# Shaping an antibody against a DUF2249 domain

A lone tyrosine stands on a helix in this binding site, in the company of prolines, histidines and phenylalanines. The target is a DUF2249 domain-containing protein, and the binder is an antibody Fv. None of these binders has been made or assayed, so all structures and outcomes are computed.

Target sequence: MTDIAETRPHIDVRLIPPPERHPRIFGMLHALPPGAAMLITSDHDPRPLQYHLQSNFSGLFGWEYLEQGPEVWRVAIERLNAAAAVGADTGSNCGCGCGGAH

Starting antibody: VH: QVQLQQSGPELVKPGASVKMSCKASGYTFTDFFMGWVKQRTGQGLEWIGEILPEDGSTYYNEKFKDKATLTADKSSNTAYMQLSSLTSEDSAVYFCARFSIVPLLKGGYWGQGTTVTVSS VL: DIELTQSPASLSASVGETVTITCRASGNINNNLAWYQQKQGKSPQLLVYKASNLADGVPSRFSGSGSGTQYSLKINSLQPEDFGSYYCQHYSLLMRITFGGGTKLEIK

Numbering runs sequentially along each chain rather than by an antibody scheme. Each variant is compared with the template, the best design up to that point.

## 1. What comes of tyrosine in place of heavy-chain Leu52 and glutamate in place of heavy-chain Asp55?

In CDR-H2, Leu52 rests against the target's His22 and Pro48, while Asp55 touches Pro18 and hydrogen-bonds to His22. The pair is predicted to be deleterious. No reliable binding pose emerges, perhaps because two larger side chains crowd the loop.

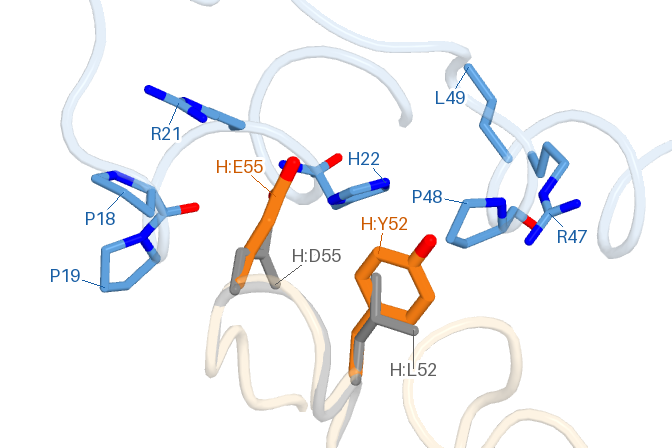
Heavy-chain Tyr52 and Glu55 overlaid on the template near target His22 and Pro48, with old side chains gray, new ones orange and the target blue. Only one of the repeated predictions is pictured each time, with dashes for its possible hydrogen bonds; the discussion ignores those that don't recur across predictions.

## 2. How about glutamine in place of both heavy-chain Asp55 and light-chain Asn53?

Asp55 bonds to the target's His22, whereas Asn53 in CDR-L2 has no lasting contact. The predicted effect is deleterious. The pose is uncertain, but both failed swaps at 55 lengthen the side chain, hinting that a short one fits better.

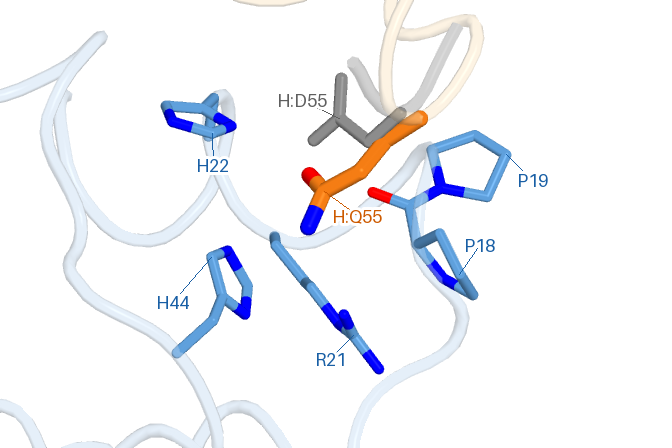
Heavy-chain Gln55 overlaid on the template near target Pro18 and His22.

## 3. What about glutamate in place of heavy-chain Asp31 and methionine in place of light-chain Leu94?

Asp31 in CDR-H1 forms a salt bridge with the target's Arg47 and touches Tyr51; Leu94 in CDR-L3 meets His30. These conservative swaps are predicted to be deleterious. The model finds no dependable pose, so preserving charge and hydrophobicity is apparently not enough.

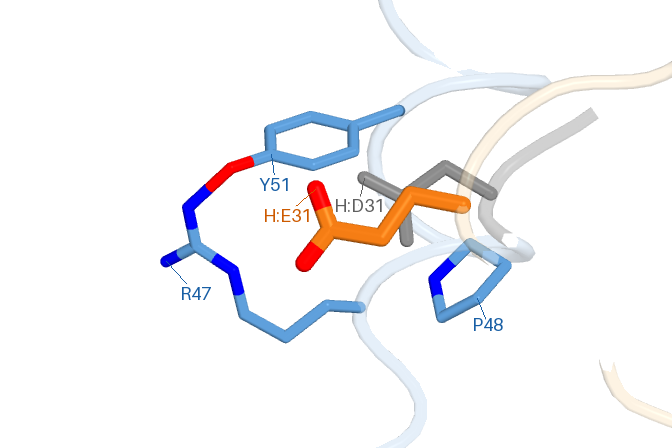
Heavy-chain Glu31 beside target Arg47 and Tyr51.

## 4. What follows from tyrosine in place of heavy-chain Phe32 and leucine in place of light-chain Tyr91?

Phe32 lies against the target's Tyr51, and Tyr91 in CDR-L3 against His52 and Asn56. The combination is predicted to be beneficial and becomes the template. In a shifted pose, Tyr32 still meets Tyr51, and Leu91 retains only Asn56. A smaller residue at 91 may ease the fit, though neither swap is tried alone.

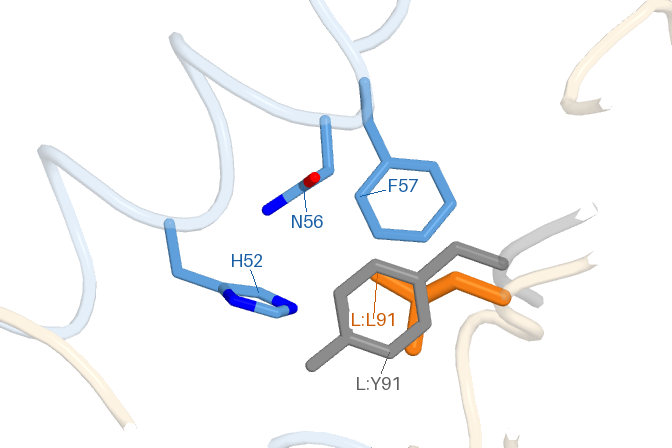
Light-chain Leu91 near target His52, Asn56 and Phe57.

## 5. What happens with serine in place of heavy-chain Asp31 and tyrosine in place of light-chain Asn30?

Asp31 pairs with the target's Arg47, while Asn30 in CDR-L1 holds no steady contact. Here the prediction is strongly deleterious. No trustworthy pose results; serine cannot form the salt bridge, which is a plausible cause.

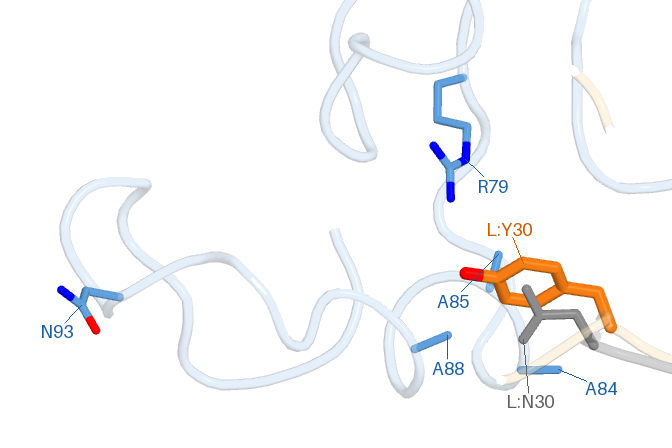
Light-chain Tyr30 with target Arg79, Ala88 and Asn93.

## 6. What do lysine in place of heavy-chain Tyr32 and asparagine in place of heavy-chain Ser100 do?

Tyr32 contacts the target's Tyr51, and Ser100 in CDR-H3 hydrogen-bonds to Asn56. Together the swaps are predicted to be strongly deleterious. The pose is unresolved, but lysine removes a ring and adds positive charge near the target's Arg47, and either could hurt.

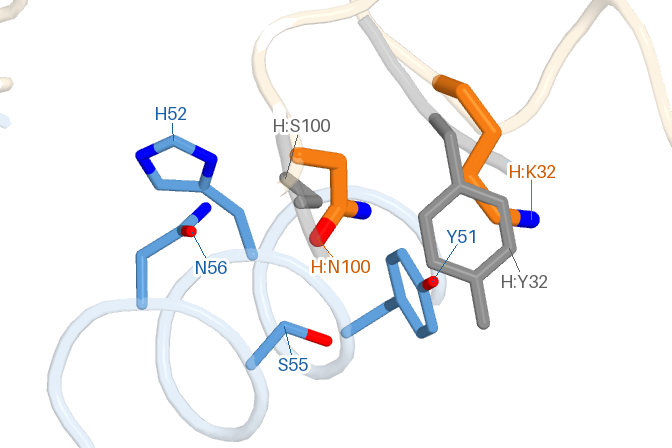
Heavy-chain Lys32 and Asn100 near target Tyr51 and Asn56.

## 7. How does the antibody fare with valine in place of heavy-chain Thr30 and glutamate in place of heavy-chain Tyr32?

Thr30 grazes the target's Pro48, and Tyr32 leans on Tyr51. This variant is predicted to be deleterious. Neither new residue keeps a steady contact, and heavy-chain Asp31 also leaves Tyr51. A new backbone hydrogen bond from heavy-chain Ile101 to the target's Asn56 seemingly cannot repay that lost packing.

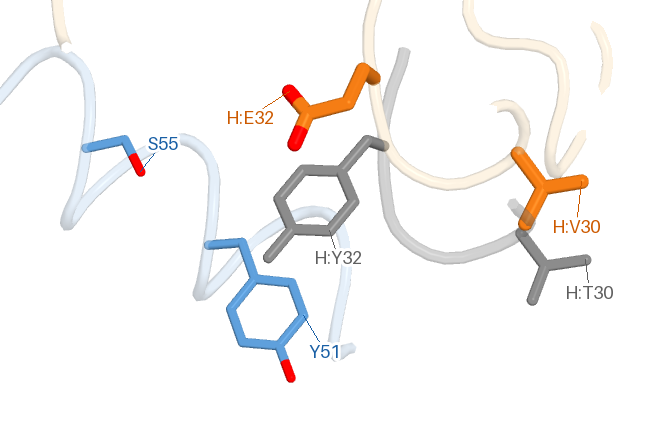
Heavy-chain Val30 and Glu32 with target Tyr51 and Ser55.

## 8. What results from isoleucine in place of heavy-chain Tyr59 and phenylalanine in place of light-chain Leu91?

Tyr59 hydrogen-bonds to the backbone of the target's His22 and covers Pro23; Leu91 touches Asn56. A deleterious effect is predicted. As the pose moves, Phe91 adds contact with His52, but Ile59 only brushes Pro23 and Phe26, and heavy-chain Ser100 loses its bond to Asn56. The missing hydrogen bonds may outweigh the added packing.

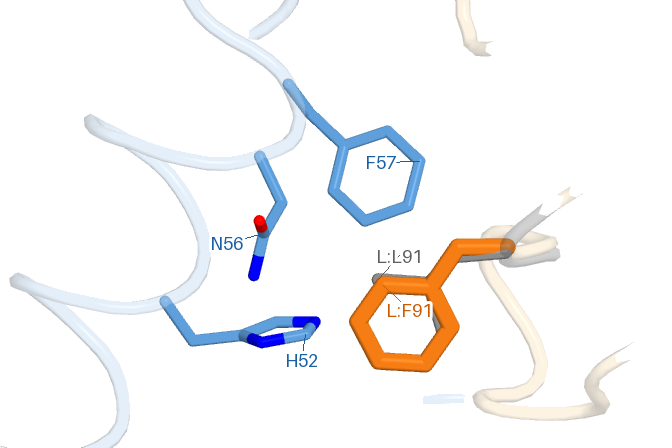
Light-chain Phe91 beside target His52 and Asn56.

## 9. What about histidine in place of heavy-chain Tyr32 and serine in place of light-chain Leu93?

Tyr32 meets the target's Tyr51, while Leu93 nestles among Leu29, His30, Phe57 and Phe61. The change is predicted to be strongly deleterious. No credible pose appears, and a small, polar serine would probably fill that greasy patch poorly.

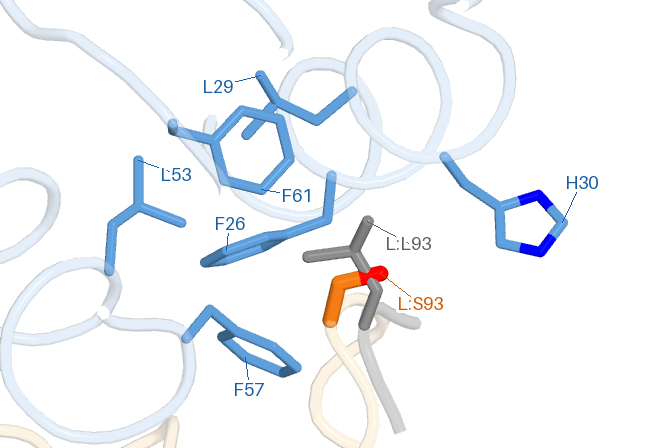
Light-chain Ser93 overlaid on the template near target Leu29, Phe57 and Phe61.

## 10. What comes of glycine in place of heavy-chain Ser57 and phenylalanine in place of light-chain Leu93?

Ser57 skims the target's Pro18, Pro19 and His22, and Leu93 occupies the hydrophobic patch. The outcome is predicted to be deleterious. In an altered pose, Phe93 keeps leucine's partners and adds Phe26, while Gly57 slips away from His22. The contacts offer no clear explanation.

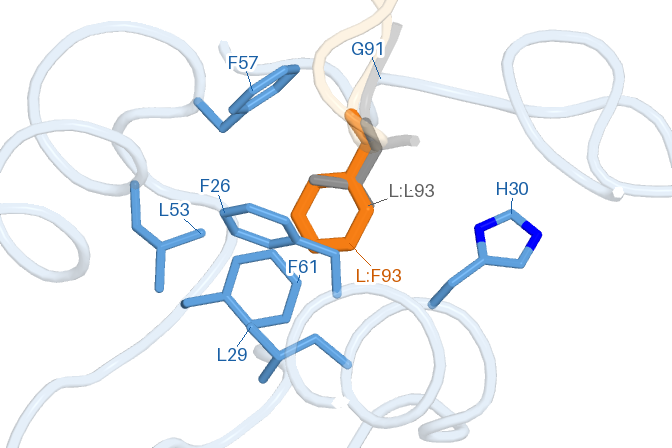
Light-chain Phe93 among target Phe26, Leu29, Phe57 and Phe61, with the old binder overlaid on the new pose.

## 11. What happens with threonine in place of heavy-chain Tyr32 and leucine in place of heavy-chain Glu54?

Tyr32 sits against the target's Tyr51; Glu54 hydrogen-bonds to His44 and touches Pro48. Both swaps together are predicted to be strongly deleterious. The pose cannot be trusted, but threonine has no ring and leucine no hydrogen-bonding side chain, so two anchors may go at once.

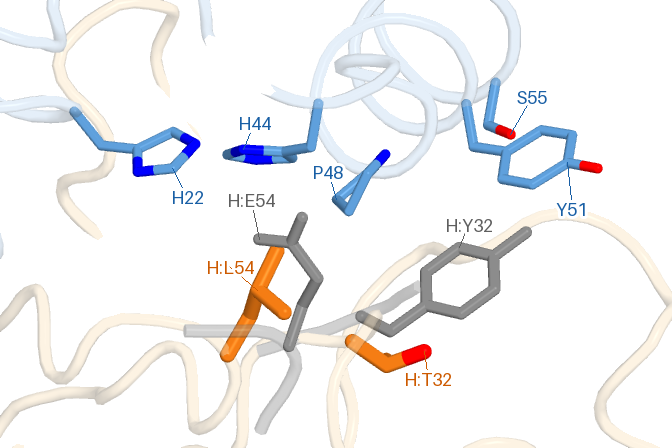
Heavy-chain Thr32 and Leu54 near target Tyr51, His44 and Pro48.

## 12. What do asparagine in place of heavy-chain Tyr59 and arginine in place of light-chain Ser92 bring?

Tyr59 engages the target's His22 and Pro23, and Ser92 lightly touches Phe57. The prediction is for a strongly deleterious effect. No settled pose is found. Asparagine may be too short for His22, or arginine awkward beside the hydrophobic patch.

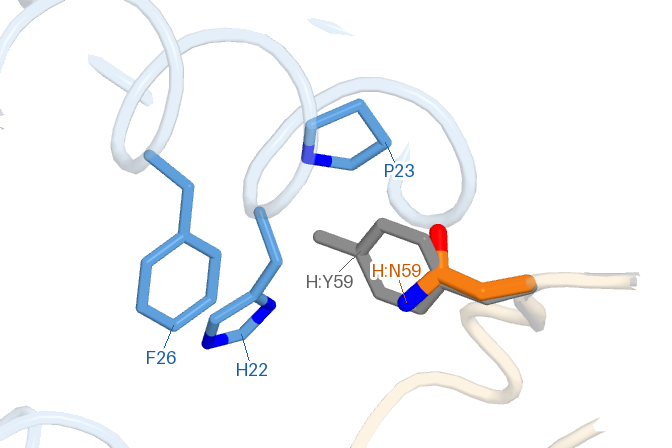
Heavy-chain Asn59 overlaid on the template near target His22, Pro23 and Phe26.

## 13. How about aspartate in place of both heavy-chain Glu54 and heavy-chain Ser57?

Glu54 holds the target's His44 and Pro48, while Ser57 makes only glancing contacts around His22. The pair is predicted to be deleterious. Asp54 keeps the His44 bond but loses Pro48. Asp57 takes up Pro18 and a bond to His22, both of which heavy-chain Asp55 gives up, suggesting that the neighboring acids compete.

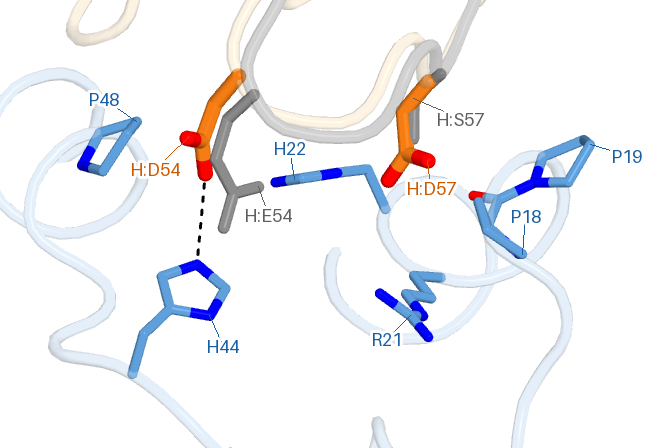
Heavy-chain Asp54 and Asp57 near target Pro18, His22 and His44.

## 14. What follows from alanine in place of heavy-chain Leu52 and aspartate in place of light-chain Asn30?

Leu52 spans the target's His22 and Pro48, and Asn30 has no stable partner. These swaps are predicted to be beneficial, and both pass into the template.

The pose shifts, with Ala52 touching only Pro48 and Asp30 still unengaged. On the heavy chain, Phe33 reaches Pro48, Ser57 meets His22 and Asp55 trades Pro18 for a salt bridge with Arg21, although Glu54 loses Pro48 and its His44 bond. Alanine may let the loop reseat, but its share is not isolated.

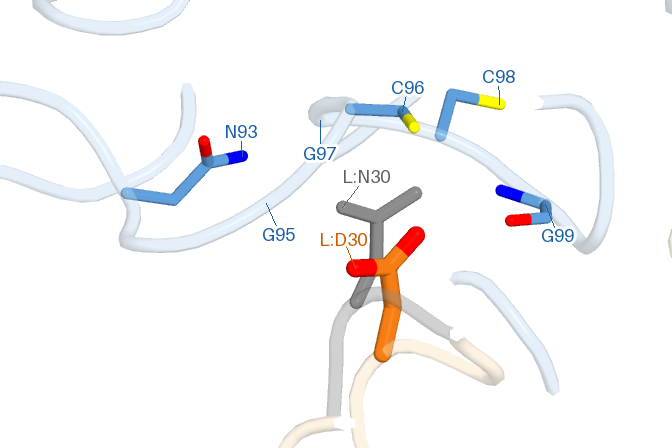
Light-chain Asp30 with the target's tail, including Asn93, Cys96 and Cys98.

## 15. What results from aspartate in place of heavy-chain Glu54 and glycine in place of light-chain Leu94?

Glu54 now merely rests on the target's His44, and Leu94 on His30. The predicted effect is beneficial, making this the new template.

After another shift, Asp54 hydrogen-bonds to His44 and packs against it and Pro48. Gly94 just grazes Phe26, while the backbone of light-chain Leu93 gains a bond to His52, perhaps through added flexibility. Asp54 also appears in the deleterious variant 13, so any value it has seems to depend on context.

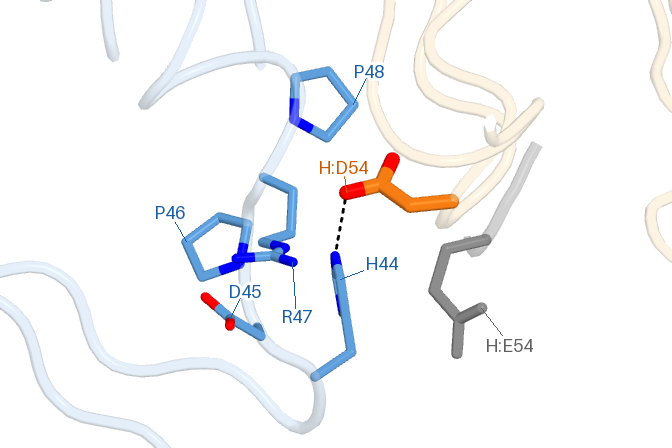
Heavy-chain Asp54 beside target His44 and Pro48.

## 16. What about phenylalanine in place of heavy-chain Ile101 and aspartate in place of heavy-chain Val102?

In CDR-H3, Ile101 touches the target's Asn56 and bonds to it through the backbone; Val102 contacts Ser55. The swaps are predicted to be neutral and are not kept. Despite a pose shift, Phe101 preserves the backbone bond, and Asp102 brushes Ser55. These side chains may matter less than the backbone.

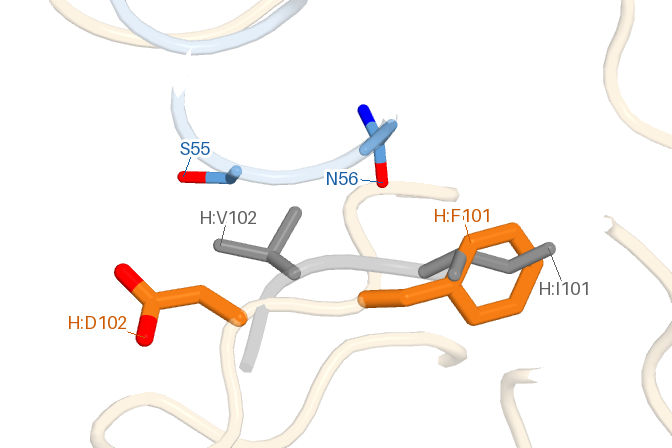
Heavy-chain Phe101 and Asp102 near target Ser55 and Asn56.

## 17. What happens with glutamate in place of both heavy-chain Ala52 and heavy-chain Gly56?

Ala52 touches the target's Pro48, and Gly56 barely reaches Pro18. The result is predicted to be neutral, so the template stands. In a shifted pose, Glu52 keeps Pro48 and bonds to His22 and His44, while Glu56 stays peripheral. Heavy-chain Ser100 bonds to Asn56, but heavy-chain Asp54 loses its His44 bond and Pro48, so gains and losses appear to cancel.

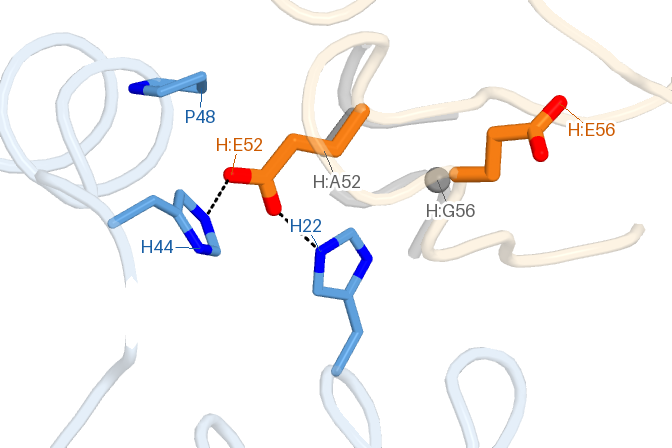
Heavy-chain Glu52 and Glu56 near target His22, His44 and Pro48.

## What does this target want from a binder?

Variant 15 is the best overall, with a confidently modelled interface and far better predicted binding than the start. It carries heavy-chain Tyr32, Ala52 and Asp54, and light-chain Asp30, Leu91 and Gly94.

Final antibody: VH: QVQLQQSGPELVKPGASVKMSCKASGYTFTDYFMGWVKQRTGQGLEWIGEIAPDDGSTYYNEKFKDKATLTADKSSNTAYMQLSSLTSEDSAVYFCARFSIVPLLKGGYWGQGTTVTVSS VL: DIELTQSPASLSASVGETVTITCRASGNIDNNLAWYQQKQGKSPQLLVYKASNLADGVPSRFSGSGSGTQYSLKINSLQPEDFGSYYCQHLSLGMRITFGGGTKLEIK

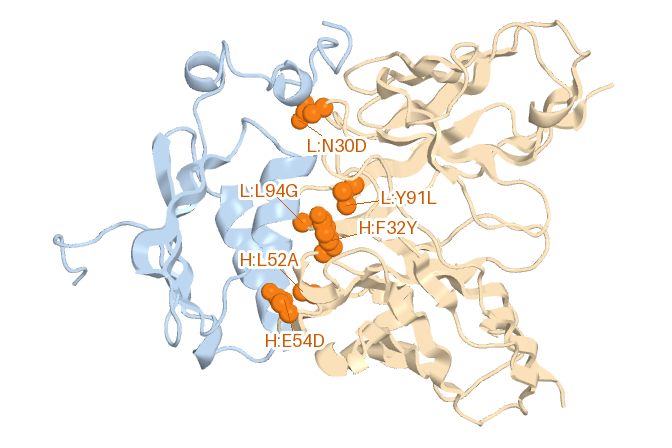
The final complex, with the target pale blue, the binder pale orange and changed side chains as orange spheres.

Because every swap comes paired, preferences at single positions are inferences. On the heavy chain, the predictions favor Asp31 against the target's Arg47, tyrosine or phenylalanine at 32 against Tyr51, and short acids at 54 and 55 for His44 and Arg21. They favor Tyr59 beside His22 and a small residue at 52, where glutamate also appears tolerated. Heavy-chain Phe33, never varied, covers His22, Pro48, Leu49 and His52.

On the light chain, they favor leucine at 91 by the target's His52 and Asn56, leucine at 93 against Phe57 and Phe61, and a flexible glycine at 94. The unvaried light-chain Met95 adds packing on Phe26 and His52.

The predictions disfavor charged or small polar residues at heavy-chain 32, longer side chains at 31 and 55, tyrosine at 52, and an extra acid at 57. They also disfavor either serine or phenylalanine at light-chain 93.